# Mutating a minibinder against adenosylmethionine decarboxylase

The target is adenosylmethionine decarboxylase from Vibrionaceae, an enzyme of polyamine synthesis. Its binding site for this 71-residue minibinder spans helices and neighboring loops and strand residues. All structures and outcomes here are computed predictions, untested by experiment.

Target sequence: MDSRGYHYLIDIKTESPHLNNEKALKDNFNDILNESEFNVVGFLDKKFEGGGGGVTGVFLLSESHLSYHTYPENNYISIDLYTCGKEPKNEDLNKIKIAFSPIEKINISRVERGINGTETKTS

Starting binder: QLLNDQEIAQHPSLRRMALSYLAEDFVFFKSKVEQGDPRYAPYLAGTKTRLGNYGIDSDVSAEELFRQVRQ

Backbone model:
Amino acid sequence: MDSRGYHYLIDIKTESPHLNNEKALKDNFNDILNESEFNVVGFLDKKFEGGGGGVTGVFLLSESHLSYHTYPENNYISIDLYTCGKEPKNEDLNKIKIAFSPIEKINISRVERGINGTETKTS
Amino acid sequence: QLLNDQEIAQHPSLRRMALSYLAEDFVFFKSKVEQGDPRYAPYLAGTKTRLGNYGIDSDVSAEELFRQVRQ
């Protein structure tokens, strides 16, 4: 019971033209993940009608997952990266920033998961 | 933690990634503006400016633009 999990909550206000483009979203995240220490084992997405064509996507990773929800009408994407033990490198986070340029605003929150007496960090 | 544009430009792999996305966006926005969709004009202008900040001339063909960003 020694595993720690970390949840990276990434919120981006962006003028990226790709927020309603299923293929561009999948390809861009797939490229980032393939150059990372994470291993992609599966993927599923869905484009929703209305609201500018928001997309939800989920990558299953060998010991983690990455998901995203886009809101093109609000120039907004939320990204969840949950990991068991391994954390994204700064390079991985910077690649996400680059993929969604031009960015108006970005917020990254890191939440430690687990119940083995680990202190909760707030930021 | 997150790098600014100047710091990104100092990392060859990140610079190439940023330029690749900018070039793709420029071609896409230019196409939309030429098809008569004015909503893309601000995005085209912003992308042109950002390419220029990296020293990339976007007043060229798409083929030449991609050749510049791949160097």

Each variant mutates the working design, the best binder so far, and is compared with it.

## Leucine 2 to tyrosine, tyrosine 43 to phenylalanine

Binder Leu2 nestles against target Leu93, Asn94, Ile106 and Ile108, while binder Tyr43 touches target Glu15. Against the working design, this variant loses heavily on predicted affinity. No reliable binding pose emerges, so contacts cannot explain the loss.

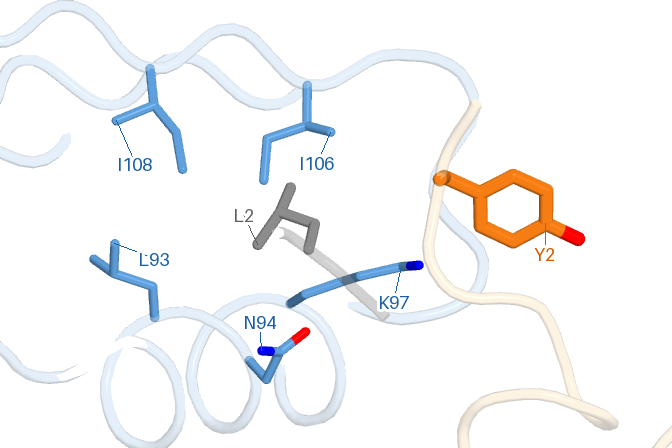
Leucine 2 to tyrosine, overlaid on the earlier pose, with the old side chain gray, the new orange, and target residues including Leu93 and Ile106 blue. In every panel, a dashed line is a polar contact in that particular model; some don't hold up in repeat predictions, and the text doesn't count them.

## Leucine 2 to isoleucine, leucine 14 to phenylalanine

Leu2 occupies that same patch from the binder's opening loop, and Leu14, in its second helix, meets target Lys95 and Ile98. The modelled grip is looser than before. The pose is uncertain, though both replacements are hydrophobic, suggesting that shape matters.

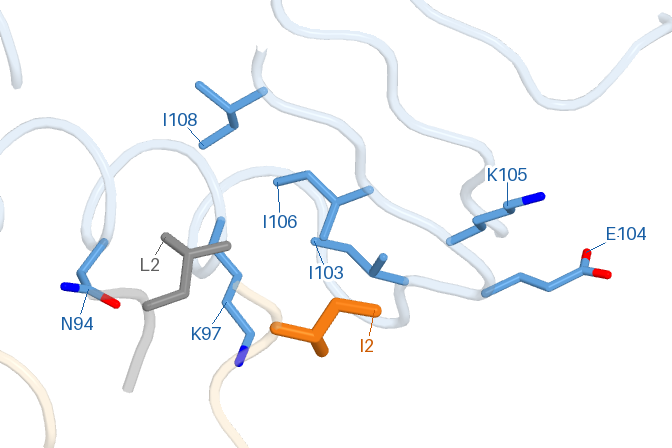
Leucine 2 to isoleucine, overlaid on the earlier pose, near target Asn94, Ile106 and Ile108.

## Aspartate 25 to asparagine, phenylalanine 28 to tyrosine

On the binder's second helix, Asp25 hydrogen-bonds to target His18, and Phe28 makes no lasting contact. This variant is predicted to be a stronger binder and becomes the working design.

Both new residues rest on target Pro17, and binder Asn25 hydrogen-bonds to the target's Ser101 backbone. An amide can donate hydrogen bonds where a carboxylate cannot, which may help, though either mutation could be responsible.

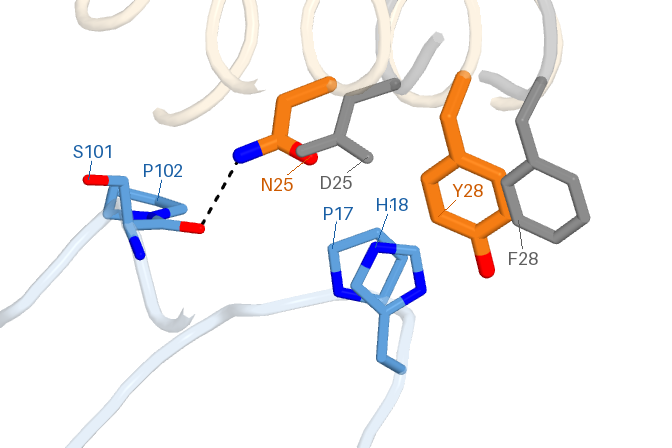
Aspartate 25 to asparagine and phenylalanine 28 to tyrosine, near target Pro17, His18 and Ser101.

## Leucine 3 to glycine, methionine 17 to arginine

Binder Leu3 makes backbone hydrogen bonds with target Asn94 and Lys97; binder Met17 sits among target Ile32, Lys95, Ile98 and Ala99. Predicted binding trails far behind the working design's, with no dependable pose. Glycine may loosen the loop, and arginine may be unwelcome on a largely nonpolar patch.

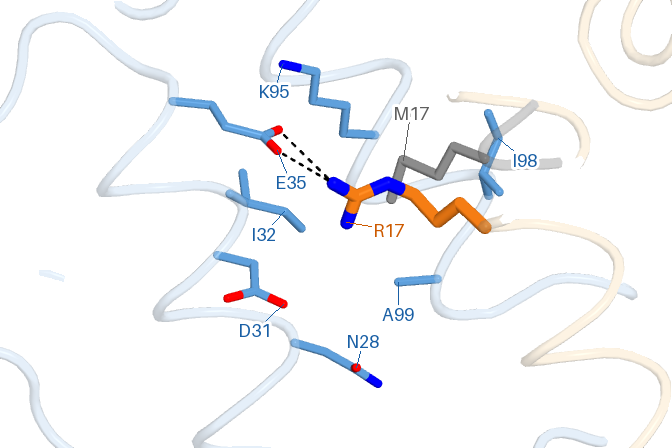
Methionine 17 to arginine, near target Ile32, Lys95 and Ile98.

## Serine 20 to arginine, tyrosine 40 to lysine

Neither Ser20, in the binder's second helix, nor Tyr40, in its third, steadily touches the target. If tested, this variant should come out far ahead, and both mutations are kept.

Binder Lys40 forms a salt bridge with target Glu15, while binder Arg20 only grazes target Asn28. The charge pair is a plausible explanation, but its effect is not isolated.

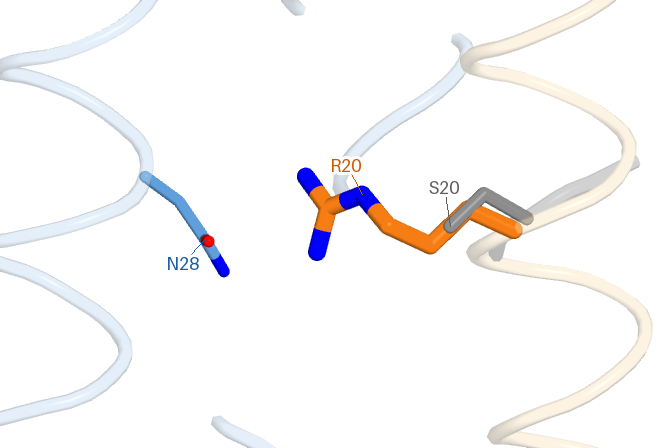
Serine 20 to arginine, beside target Asn28.

## Asparagine 25 to serine, arginine 50 to threonine

Binder Asn25 and Arg50 both hydrogen-bond to target Ser101. Against the working design, the variant loses badly on computed affinity. Serine keeps the bond to the target backbone, but threonine makes no stable contact, perhaps lacking the reach from the third helix.

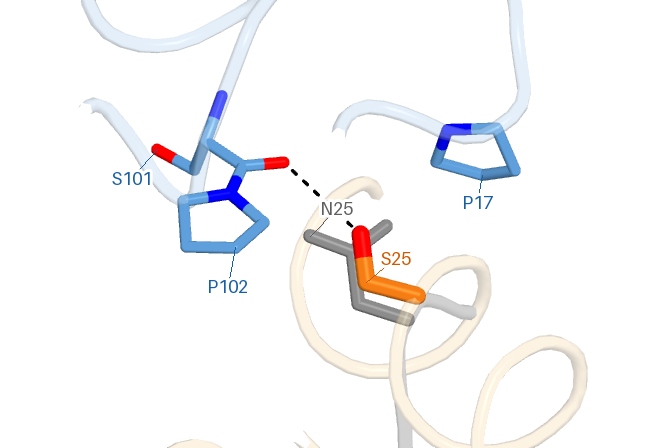
Asparagine 25 to serine, near target Pro17 and Ser101.

## Tyrosine 21 to threonine

Binder Tyr21 spreads across target His18, Asn28, Ile98 and Ala99, hydrogen-bonding to that asparagine. The variant's predicted grip is tighter, so threonine is carried forward.

Threonine touches only target Ile98, but binder Leu14 gains contact with target Glu91 and Asn94, and binder Asn25 with target Pro17. Removing the bulky ring may let the whole helix settle better.

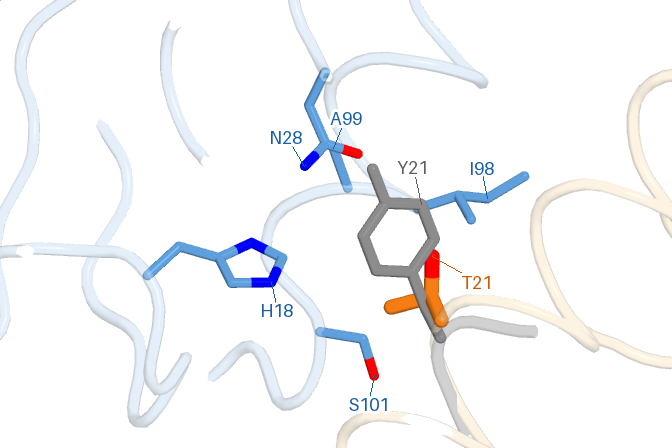
Tyrosine 21 to threonine, near target Asn28, Ile98 and Ala99.

## Leucine 3 to alanine, asparagine 25 to serine

Binder Leu3 holds target Asn94 and Lys97, and binder Asn25 spans target Pro17 and Ser101. This variant is expected to be a much weaker binder. Alanine loses contact, serine only brushes its partners, and binder Gln1 gives up backbone bonds to target Asn90 and Asn94. Two separate anchors appear to weaken together.

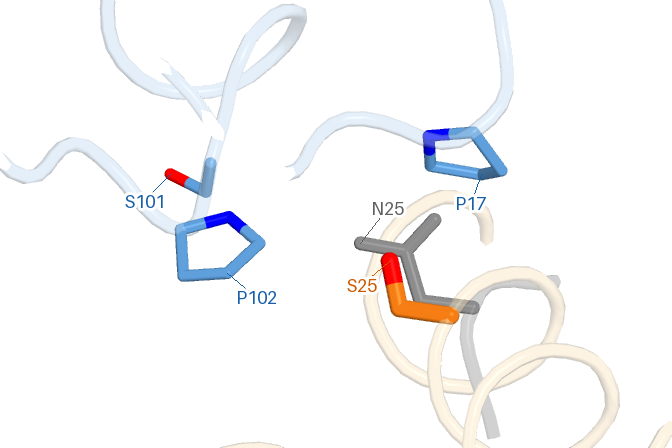
Asparagine 25 to serine, beside target Pro17, Ser101 and Pro102.

## Asparagine 4 to glutamine, serine 13 to tryptophan

Binder Asn4 skims target Lys97, and binder Ser13 hydrogen-bonds to target Glu91. Modelled binding trails that of the working design. Tryptophan lies against target Asp31, Glu35 and Lys95, but the new glutamine finds no partner and binder Gln1 loses its backbone bonds. The lost bonds may outweigh the added packing.

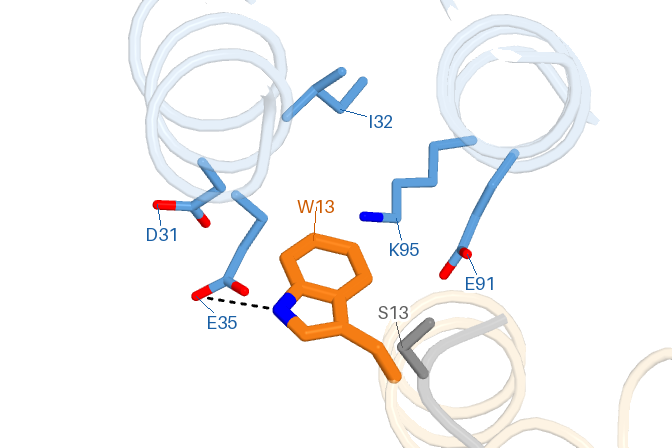
Serine 13 to tryptophan, near target Glu35, Glu91 and Lys95.

## Leucine 14 to tyrosine, threonine 21 to tryptophan

Binder Leu14 contacts target Glu91, Asn94, Lys95 and Ile98, sharing the last with binder Thr21. If tested, this variant should fall far behind.

The tyrosine adds a hydrogen bond to target Asn94, and the tryptophan one to the target's Ser101 backbone. However, binder Ser13 loses target Glu91 and binder Ala18 loses target Ile98, suggesting that the large rings displace the helix.

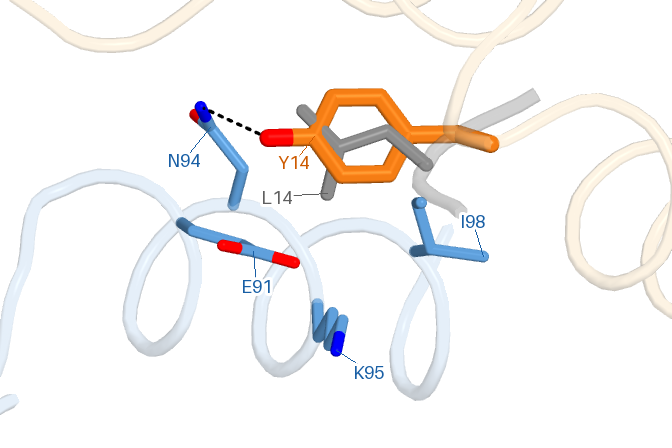
Leucine 14 to tyrosine, near target Asn94, Lys95 and Ile98.

## Leucine 14 to lysine, asparagine 25 to tyrosine

Binder Leu14 covers the target helix from Glu91 to Ile98, while binder Asn25 meets target Pro17 and Ser101. The variant loses by a wide margin on predicted affinity.

Lysine retains only target Ile98. Tyrosine hydrogen-bonds to target Ser16, Ala99 and Ser101, yet the binder's opening loop sheds contacts. The new bonds apparently cannot offset these losses.

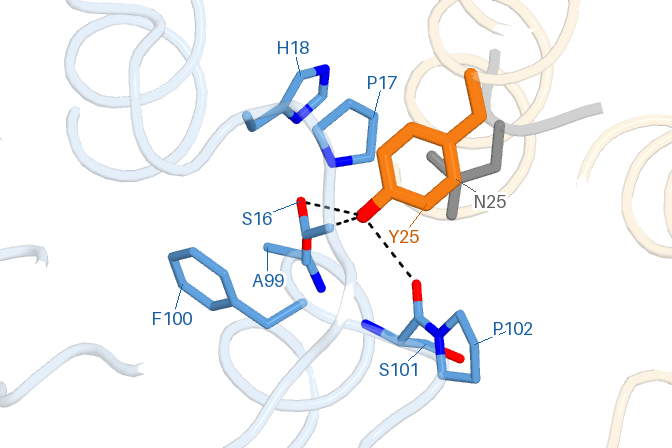
Asparagine 25 to tyrosine, near target Ser16, Pro17 and Ser101.

## Leucine 2 to arginine, aspartate 5 to leucine

Binder Leu2 leans on target Lys97, Ile106 and Ile108; Asp5, in the binder's first helix, has no steady partner. The computed grip is far looser. Neither replacement engages the target, and the opening loop loses backbone bonds. Arginine probably suits this hydrophobic, lysine-flanked patch poorly.

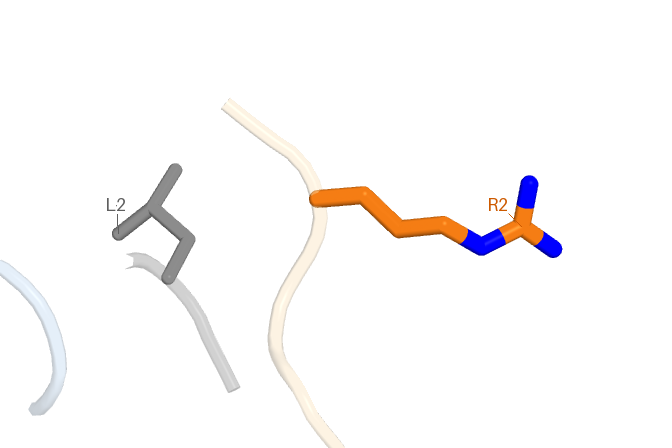
Leucine 2 to arginine, with the old binder overlaid on the new pose and no target residue close enough to draw.

## Leucine 3 to serine, tyrosine 28 to phenylalanine

Binder Leu3 rests on target Asn94, and binder Tyr28 on target Pro17. This variant is predicted to be a weaker binder. Phenylalanine preserves the proline contact, whereas serine disengages and binder Gln1 loses its backbone bonds, making the loop the likelier cause.

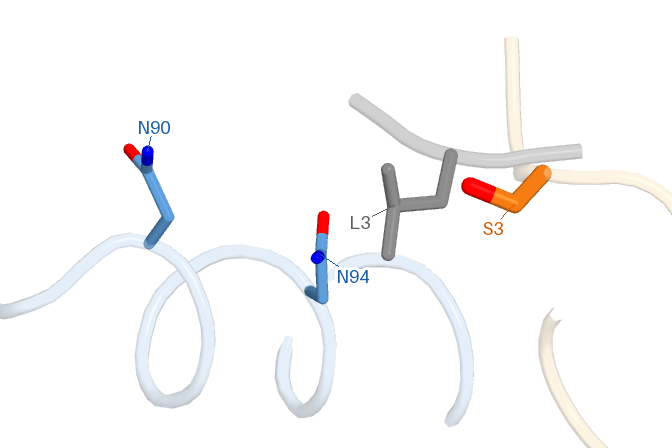
Leucine 3 to serine, near target Asn90 and Asn94.

## Alanine 18 to lysine, arginine 20 to proline

Binder Ala18 touches target Ile98, and binder Arg20 now forms a salt bridge with target Asp31. Predicted binding falls short of the working design's. Lysine keeps alanine's contact and bonds to target Ser101, which binder Arg50 releases. Proline forfeits the salt bridge and may strain the helix.

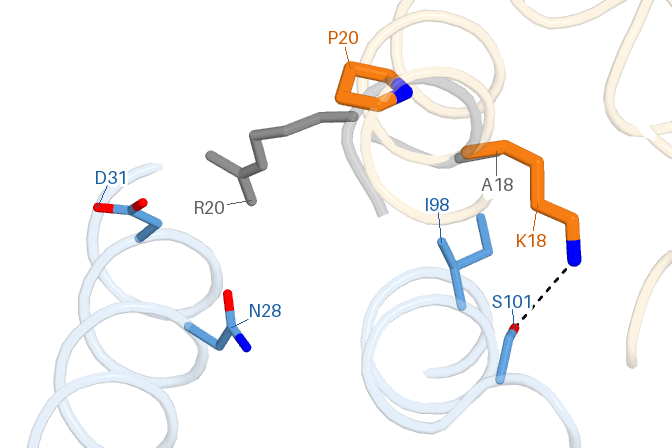
Alanine 18 to lysine and arginine 20 to proline, near target Asp31, Ile98 and Ser101.

## Leucine 3 to histidine

Binder Leu3 lies against target Asn94, with backbone bonds to it and target Lys97. If tested, this variant should come out behind. Histidine instead touches target Lys97 and Ile98, and the backbone bonds of binder positions 1 and 3 disappear. This single mutation suggests that leucine's side chain holds the loop's backbone in register.

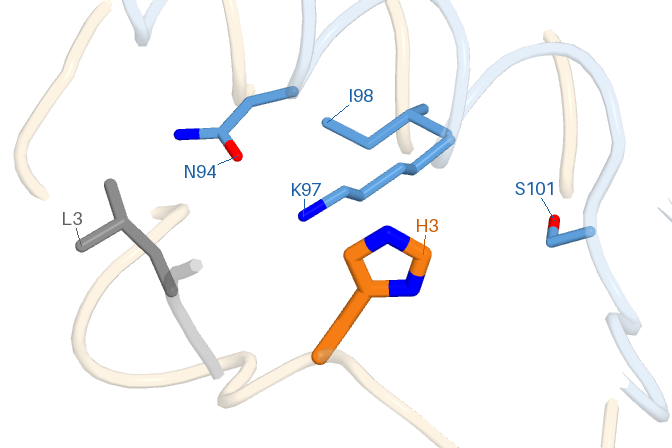
Leucine 3 to histidine, with the old binder overlaid on the new pose, near target Lys97 and Ile98.

## Tyrosine 28 to methionine, tyrosine 43 to arginine

Binder Tyr28 and Tyr43 contact target Pro17 and Glu15, respectively. Against the working design, the variant loses on modelled affinity. Methionine touches target Pro17 and His18. Arginine forms a salt bridge with target Glu15 while binder Lys40 loses its own, so the two may compete for one partner.

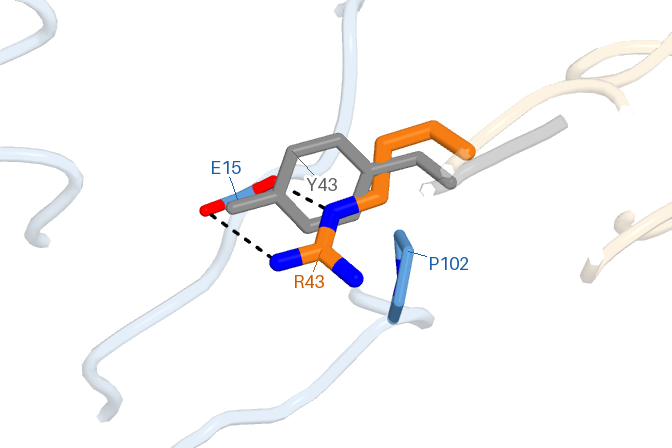
Tyrosine 43 to arginine, near target Glu15 and Pro102.

## Serine 13 to arginine, threonine 21 to isoleucine

Binder Ser13 hydrogen-bonds to target Glu91, and binder Thr21 touches target Ile98. The predicted grip is tighter, and this becomes the working design.

Arginine forms a salt bridge with target Glu91, despite the like charge of target Lys95 nearby. Isoleucine covers target Ile98 and Ala99. Charge pairing and compact hydrophobic packing may both contribute.

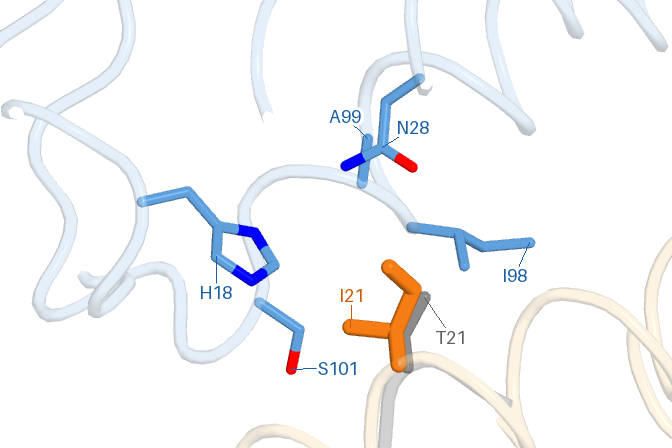
Threonine 21 to isoleucine, near target Ile98 and Ala99.

## Leucine 2 to valine, arginine 20 to tyrosine

Binder Leu2 fits among target Leu93, Asn94, Lys97, Ile106 and Ile108; binder Arg20 now hydrogen-bonds to target Asn28. This variant is expected to be a far weaker binder. Valine touches only target Ile103, tyrosine finds no lasting partner, and the opening loop loses backbone bonds. Valine may be too short to anchor it.

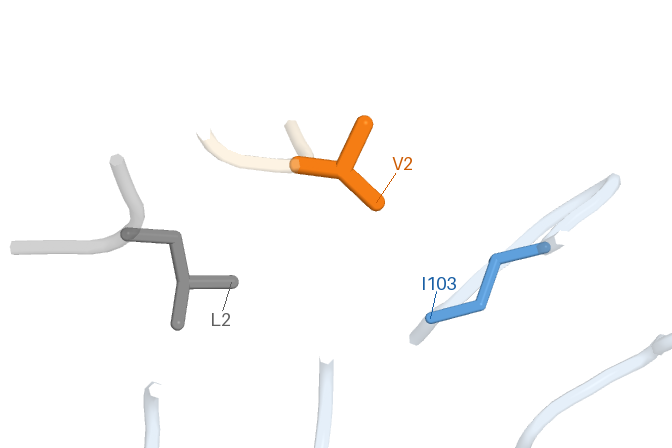
Leucine 2 to valine, with the old binder overlaid on the new pose, beside target Ile103.

## What the target wants

The best design, predicted to bind far better than the start, carries Arg13, Arg20, Ile21, Asn25, Tyr28 and Lys40.

Final binder: QLLNDQEIAQHPRLRRMALRILAENFVYFKSKVEQGDPRKAPYLAGTKTRLGNYGIDSDVSAEELFRQVRQ

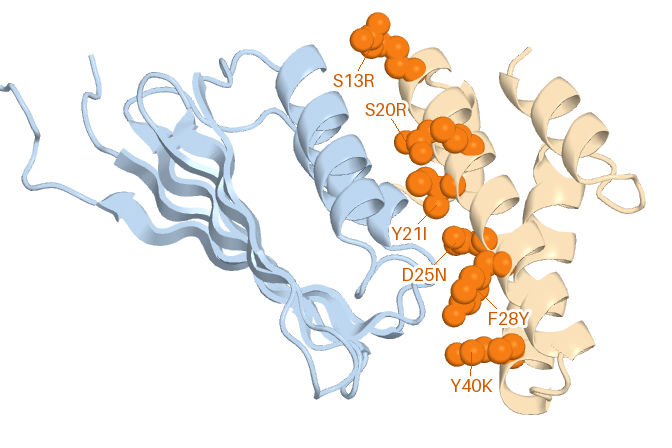
The final complex, with the target pale blue, the binder pale orange and mutated side chains as orange spheres.

The predictions favor leucines at binder positions 2 and 3, securing the loop around target Asn94. Around target Ile98, they favor the nonaromatic, nonpolar face of binder Leu14, Met17, Ala18 and Ile21. Further out, the preferred design pairs binder Arg13 and Lys40 with target Glu91 and Glu15, binder Asn25 and Arg50 with target Ser101, and binder Tyr28 with target Pro17.

The predictions disfavor replacing either loop leucine, adding rings or charges to the nonpolar face, and crowding target Glu15 with a second positive partner. Most mutations come in pairs, so the clearest evidence concerns binder positions 3 and 21. In these models, an extra contact is worth little if it unseats the others.